The target is an OmpA-like domain-containing protein from Acetobacter: MRRLVSVATLCLLSACASNGTGPGRQYVVFFSEGSSVLDEASLSVVTEVAEKARHYSGRTVVVEGYARQDGDLSTESLLAIRRAKAVSQQLVADGVSPKRIRETTRPPSNAQGIVGSRRVEIELLAQ

The starting design was a helical minibinder of 85 residues: SLREEVREELRRIQEQRDLLALAQAFVQAGKSVEEAEALARKAMALPSVEEMVAFLRREIEKASPEDRESLERFLRSYLERKRAQ

This is the structural model for those sequences.
């Protein structure tokens, strides 16, 4: 009885781990003021996302750009767009199909603090 | 002096880069953006490298094994840079 339960438990854990479903994964890259350039640390994050996206081949990658509301709104809206595009282009360069990338932006905002507002959020959606 | 001013500015730039990289590592470890910024600022405000390392090792121990990698990678890179100085 106990031996059979132990074997069944191991089989169930293995089966669950292999089906490619599970909760979404989230990532962030931060930018300096006025910048849409990915630094070395941010490139490392995007490379990790690309590796996970290739592993979980059925999942959509959502790329969402942010900017601060402390300058001209048109300029800040363009920064959010450029940031999201820089990340999306890097994901493609790292082997993620463009068809899997959903790029979007938010209006400029200061709700997330100074550092948090200058970012791109990347989500590998749950499946 | 000018040399001191340049040296201080380079320090501030590196500290900002470390703050951002650490916040990125915390989000990857499952924290919200707000929590990650707060934790990264707390870590960067510690008075010594030894205390920062101790703080990060405790956070790594709290994280599930799958969530530790980003913080471990940050810590390894940080320590390698500190040894080179």
């Amino acid at each position: 009885m106990r031996r059979l339960v132990s074997v069944a438990t191991l089989c169930l854990l293995s089966a669950c781990a292999s089906n490619g479903t599970g909760p979404g994964r989230q990532y962030v890259v931060f930018f300096s003021e006025g910048s849409s350039v990915l630094d070395e640390a941010s490139l490392s994050v995007v490379t990790e996302v690309a590796e996970k996206a290739r592993h979980y081949s059925g999942r959509t990658v959502v790329v969402e750009g942010y900017a601060r509301q402390d300058g001209d709104l048109s300029t800040e809206s363009l920064l959010a767009i450029r940031r999201a595009k820089a990340v999306s282009q890097q994901l493609v360069a790292d082997g993620v199909s463009p068809k899997r990338i959903r790029e979007t932006t938010r209006p400029p905002s200061n709700a997330q603090g100074i550092v948090g507002s200058r970012r791109v959020e990347i989500e590998l959606l749950a499946q | 002096s000018l040399r001191e001013e340049v040296r201080e500015e380079l320090r501030r730039i590196q500290e900002q880069r470390d703050l951002l990289a650490l916040a990125q590592a915390f989000v990857q470890a499952g924290k919200s953006v707000e929590e990650a910024e707060a934790l990264a600022r707390k870590a960067m405000a510690l008075p010594s490298v030894e205390e920062m390392v101790a703080f990060l090792r405790r956070e790594i121990e709290k994280a599930s094994p799958e969530d530790r990698e980003s913080l471990e990678r940050f810590l390894r890179s940080y320590l390698e840079r500190k040894r080179a100085q």

The site lay around a target strand carrying V28, V29 and F30, flanked by V45 and V115 in helices and by R119 in another strand. The binder's second helix met this largely nonpolar patch with L20, A23, Q24, V27 and Q28, while its third supplied V33, E34 and E37. All structures and binding effects described here were computed, and none has been checked by experiment.

## Design 1

Q24L replaced a binder glutamine that lay against target V28, V29, F30 and V45 and hydrogen-bonded to S42 and the F30 backbone. S77R changed a fifth-helix serine with no lasting contact. The pair was predicted to weaken binding and was dropped. No reliable bound arrangement emerged, so neither edit could be singled out.

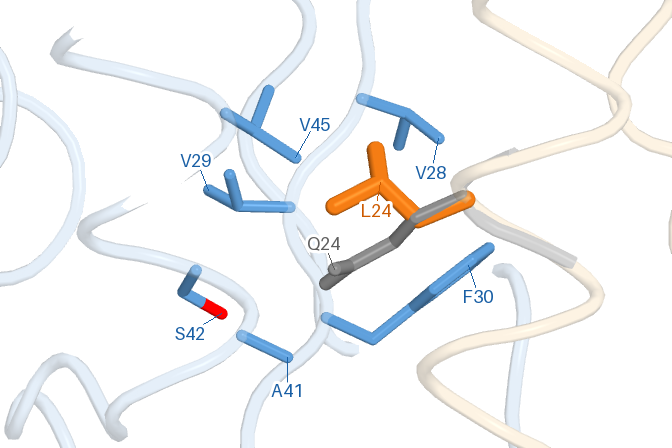
Q24L overlaid on the earlier pose near target V28, F30, S42 and V45, with the old side chain gray, the new one orange and the target blue. In every panel, a dashed line is a polar contact in that particular model; the discussion ignores those that don't recur across predictions.

## Design 2

V33D put an acid in the binder's third helix, where valine had rested on target F30 and R119. Computed binding went down, and valine stayed. The variant could not be placed with confidence. Burying a charge beside an aromatic ring probably cost more than the nearby arginine could repay.

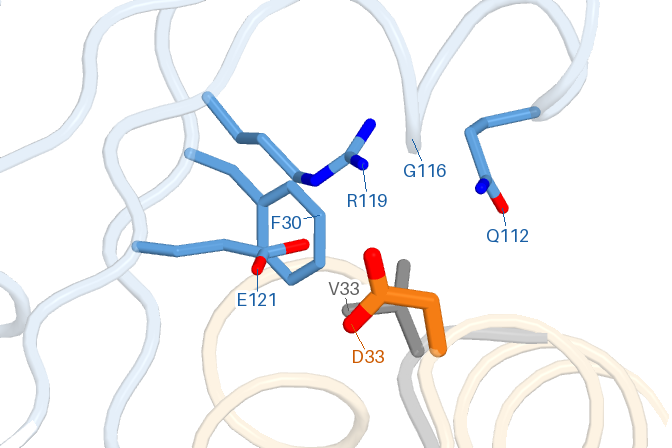
V33D superimposed on the earlier pose, with target F30, G116 and R119.

## Design 3

L20P, L22I and A23F all fell in the binder's second helix. L20 had touched target F30 and V115, A23 had touched F30, and L22 had no regular partner. The set was predicted to impair binding and was discarded. Its placement was uncertain; phenylalanine may have been too bulky beside target F30, although no edit was isolated.

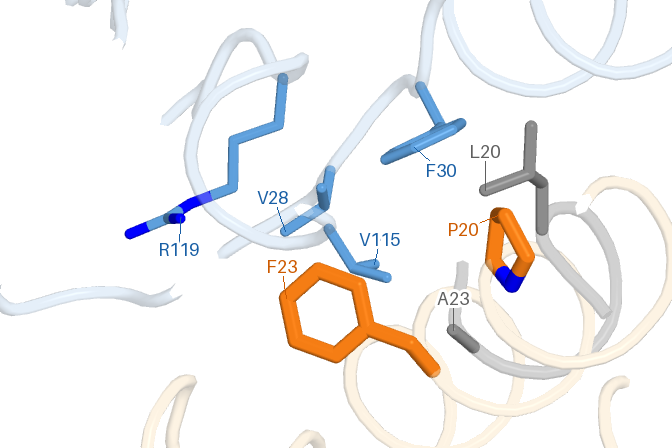
A23F and L20P beside target V28, F30, V115 and R119.

## Design 4

L20P, Q24L and S77R together replaced two of the binder's contacts with target F30 and the unengaged serine. Computed binding was about unchanged, and the start remained the running best. The binder sat elsewhere, however, with P20 on target S74 and T75, and L24 on target S74, S77 and L78. Similar outcomes can conceal quite different interfaces.

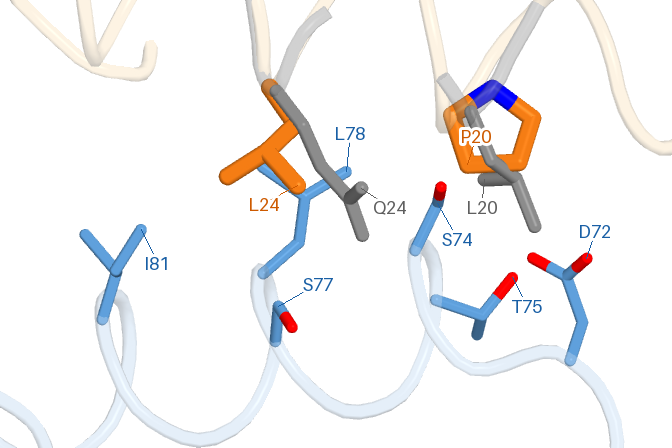
Q24L and L20P near target S74, T75, S77 and L78, with the old binder overlaid on the new pose.

## Design 5

Q16V, A23Y and Q28L altered binder residues that had, respectively, grazed target V115, touched F30 and leaned on Y27. This design was predicted to bind more weakly and was set aside. It lacked a dependable pose. A large ring at binder position 23 was again a possible cause, though either companion edit could have contributed.

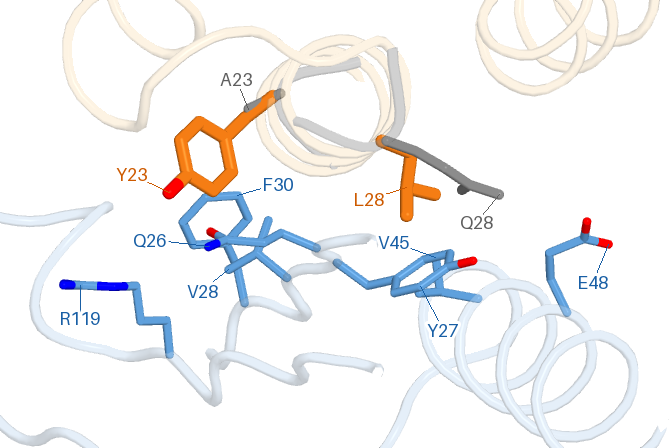
Q28L and A23Y placed on the earlier pose, near target Y27, V28 and F30.

## Design 6

A23V modestly enlarged the binder side chain facing target F30, while E61A and S77R changed residues without steady contacts. Computed binding went up, making this the running best.

V23 stayed on target F30 and R77 brushed target S44. Binder L19 and L20 gained target I114, while Q24 exchanged its earlier hydrogen bonds for one to the target V28 backbone. Valine may have filled the space beside F30 more snugly, but the credit belonged to the set.

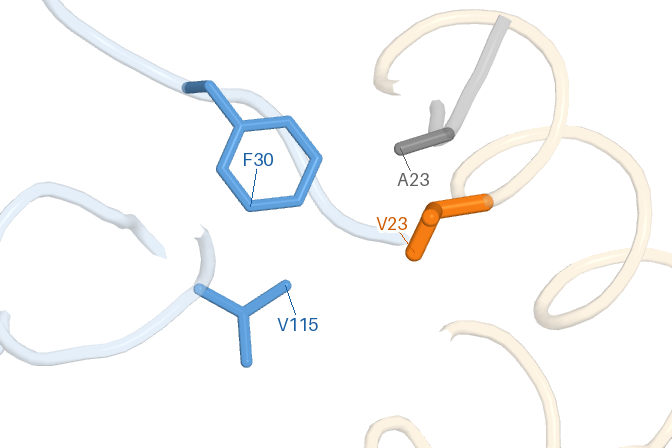
A23V with target F30 and V115.

## Design 7

L19A shortened the binder leucine lying on target I114, and D67E lengthened an acid with no consistent contact. The edits were predicted to impair binding severely and were not kept. No trustworthy pose remained. Lost nonpolar contact at binder position 19 was a plausible, unproven reason.

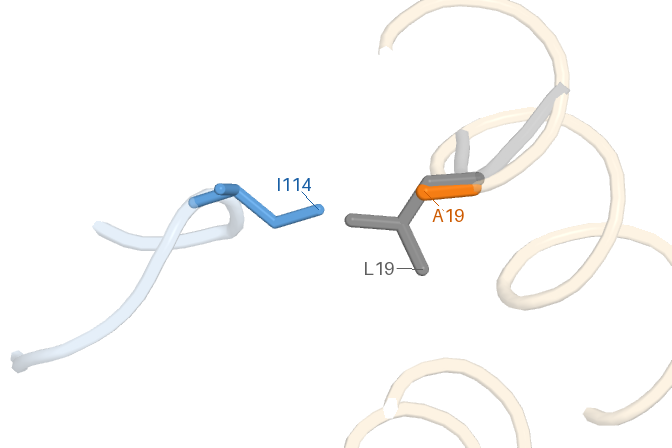
L19A overlaid on the earlier pose beside target I114.

## Design 8

V27T introduced a hydroxyl where the binder's valine had met target Q26, Y27 and V28. R57L changed a fourth-helix residue that had no stable partner on the target. Predicted to strengthen binding, both edits entered the running best.

T27 retained only target Y27. New hydrogen bonds involving backbone joined binder Q28 to target R25 and binder V33 to target Q26. Meanwhile, binder L19 left target I114, Q24 lost its bond to target V28, and R73 lost a salt bridge to target E48. This mixed exchange offered no clear explanation.

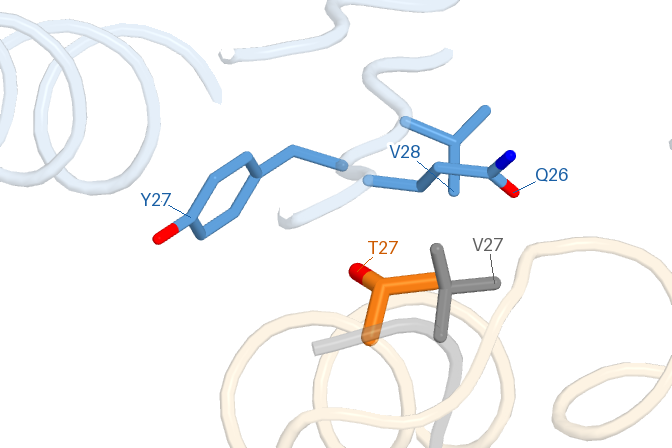
V27T alongside target Q26, Y27 and V28.

## Design 9

V23T made a binder contact with target F30 more polar, and Q24I made one with target V45 nonpolar. Computed binding fell sharply, so the running best stood. The complex was poorly defined. A hydroxyl may have suited the F30 ring badly, or branched isoleucine may have fitted awkwardly into the helix.

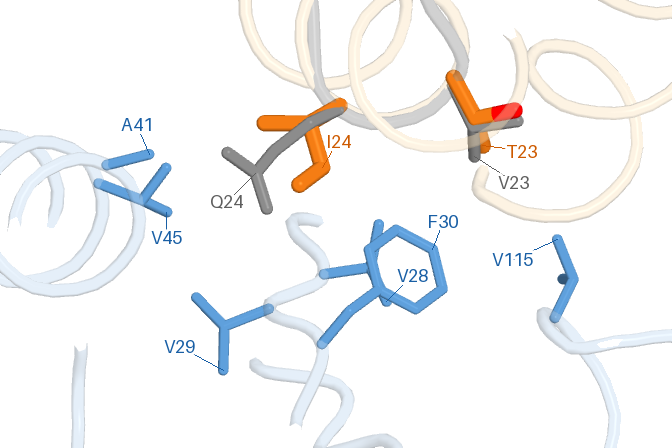
Q24I and V23T on the earlier pose, with target F30, V45 and V115.

## Design 10

The binder received L20P, Q28N and A29V. L20 had touched target F30 and I114, and A29 had skimmed target R25. Q28 had rested on target Y27 and V45, with hydrogen bonds to R25 and E48. The combination was predicted to be very harmful and was rejected. No convincing pose was found; asparagine's shorter reach was one possible factor.

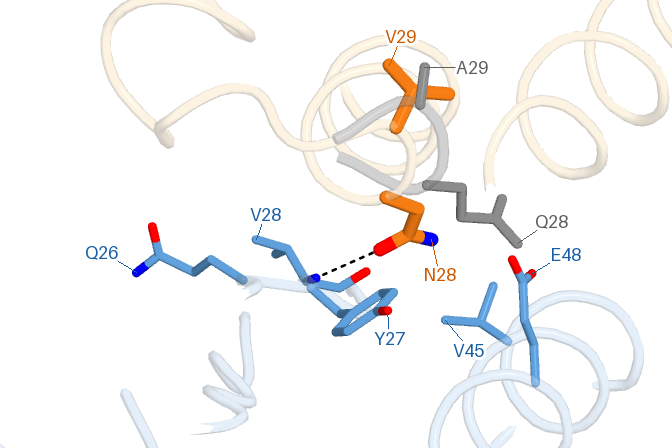
Q28N and A29V near target Y27, V45 and E48.

## Design 11

Q24K and E37K placed lysines where the binder had touched target V45 and V115, while T27V restored valine opposite target Y27. The result was predicted to bind much more weakly, and none of the edits was retained. Its position on the target was unresolved. Positive charges beside those nonpolar residues may have been hard to accommodate.

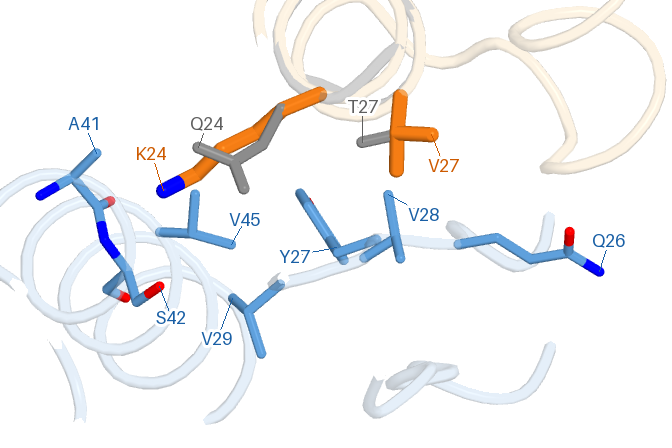
Q24K and T27V superimposed on the earlier pose, by target Y27, V28 and V45.

## Design 12

E34S alone shortened a third-helix glutamate that by now had no steady hold on the target. It was predicted to improve binding and was carried forward.

S34 only grazed target Q112, but the binder shifted. Its L19 and V23 reached target V115 and its L20 reached F31, while its T27 left Y27 and its Q28 lost the bonds to R25 and E48. Removing bulk or charge probably allowed better seating, since the serine itself added little contact.

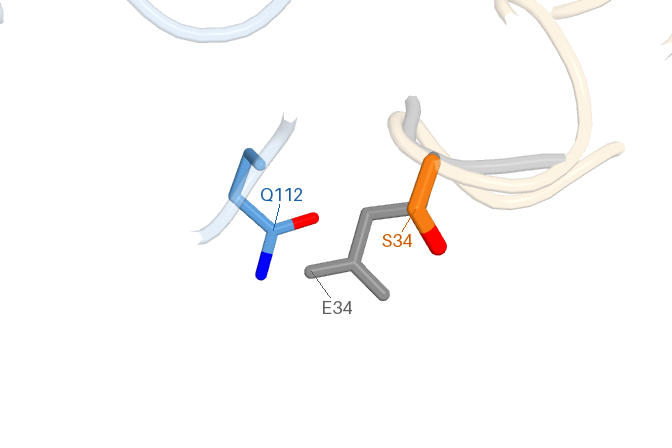
E34S near target Q112, with the old binder superimposed on the new pose.

## Design 13

Q24L came alone, replacing a binder glutamine that now touched target F30 and hydrogen-bonded to the V28 backbone. The edit was predicted to be harmless but offered no clear gain, so glutamine stayed. L24 nestled against target F30, A41 and V45, while binder V33 lost target V28. Added nonpolar contact seemingly offset the missing hydrogen bond.

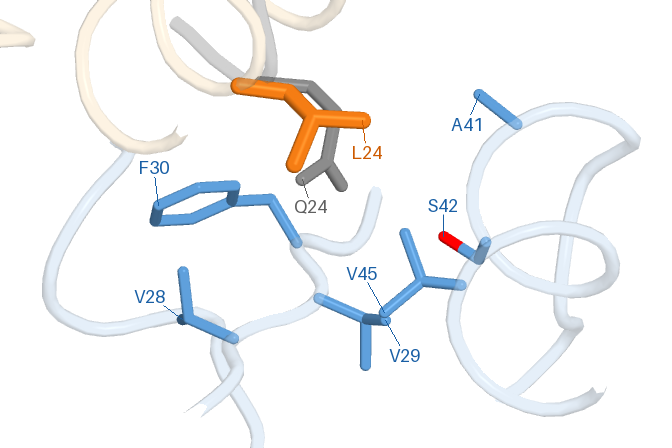
Q24L among target V28, F30, A41 and V45.

## Design 14

V23I, V33S and E37N changed three well-connected binder residues. V23 had touched target F30 and V115, and V33 had sat among target V28, F30, G116 and R119. E37 had lain along target G113 to V115, hydrogen-bonding to the backbone of I114, V115 and G116.

Computed binding dropped steeply, and the edits were abandoned. No credible pose emerged. Serine probably covered the nonpolar patch poorly, and asparagine lacked glutamate's reach and charge, though isoleucine could also have caused crowding.

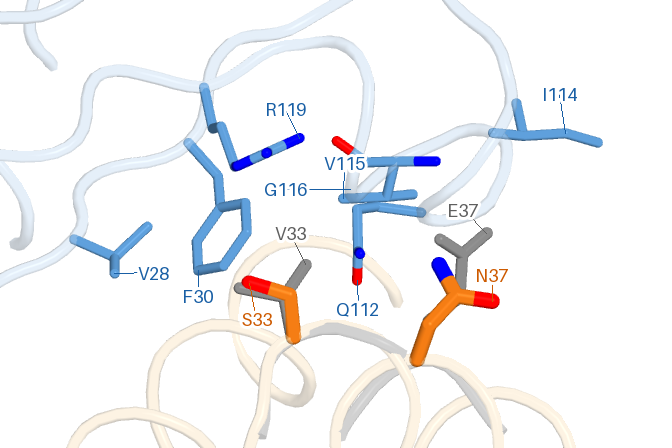
E37N and V33S overlaid on the earlier pose, with target F30, I114, V115 and G116.

## Design 15

L20P replaced the binder leucine on target F30 and F31, and Q24L replaced the glutamine engaging target F30 and the V28 backbone. Together they were predicted to weaken binding greatly, leaving the running best unchanged. The binder had no well-defined placement. Since Q24L alone had been neutral, the proline or its pairing with L24 was the likely cause.

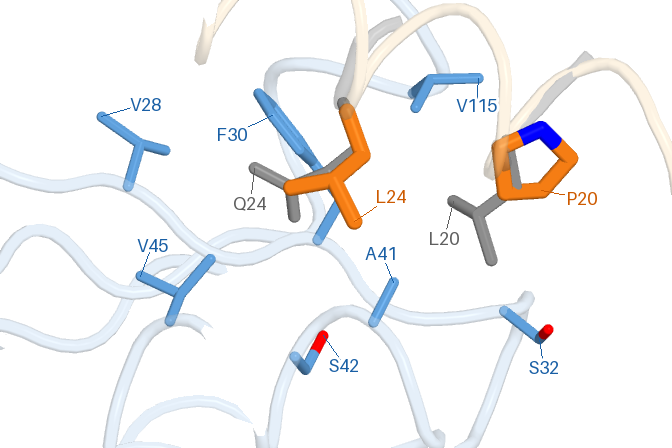
Q24L and L20P set on the earlier pose, near target V28, F30, V45 and V115.

## Design 16

D18N, L20P and A25V changed the binder's second helix and the loop before it. Of the old residues, only L20 had consistently touched the target, at F30 and F31. This design was predicted to bind far more tightly and became the running best.

P20 lay on target V115, binder Q24 gained target A41 and V45, and binder R73 regained its salt bridge to target E48. N18 and V25 made no lasting contacts. Proline is often tolerated in a helix's first turn, as here, but its varied outcomes suggested a dependence on neighboring residues, perhaps N18 and the retained Q24.

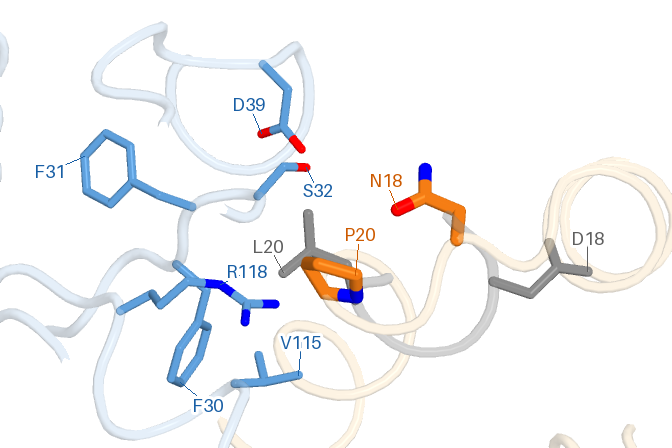
L20P and D18N with target F30, F31, S32 and V115.

## What this target wants from a binder

Design 16 was the best overall, predicted to bind far more tightly than the start. It carried D18N, L20P, A23V, A25V, V27T, E34S, R57L, E61A and S77R.

Its sequence was: SLREEVREELRRIQEQRNLPALVQVFTQAGKSVSEAEALARKAMALPSVEEMVAFLLREIAKASPEDRESLERFLRRYLERKRAQ

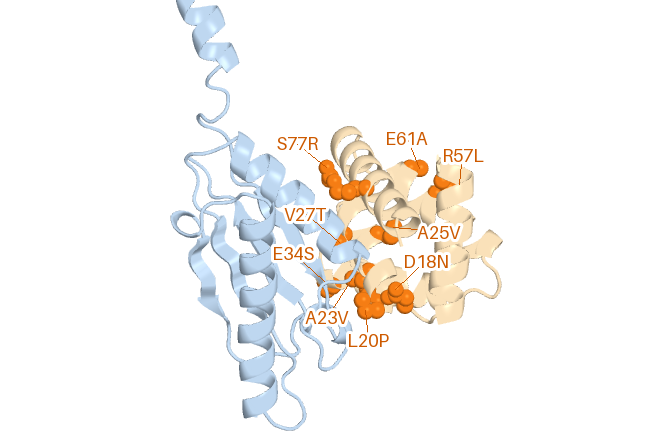
The whole final complex, with the target pale blue, the binder pale orange and side chains that differ from the start as orange spheres.

The predictions favored compact, largely nonpolar side chains over target V28, F30 and V115. In the confidently modeled final complex, binder P20, V23, T27 and V33 filled that role, with L19 also on V115. Binder position 24 accepted glutamine or, in one setting, leucine. Glutamate at binder position 37 bonded to the target backbone from I114 to G116, and serine was preferred to glutamate at 34.

The binder's fifth helix covered the target helix spanning E40 to E51. Its aromatic F74 and Y78 lay around target A41, while R73, R77 and R81 formed salt bridges with the acidic E40, E48 and E51. No single edit tested those contacts.

The clearest thing to avoid was an acid at binder position 33. Combined edits also argued, less firmly, against aromatic or polar residues at 23, lysine at 24 or 37, and shorter side chains at 19, 33 or 37. Proline at 20 was favored only alongside N18 and V25, with Q24 in place.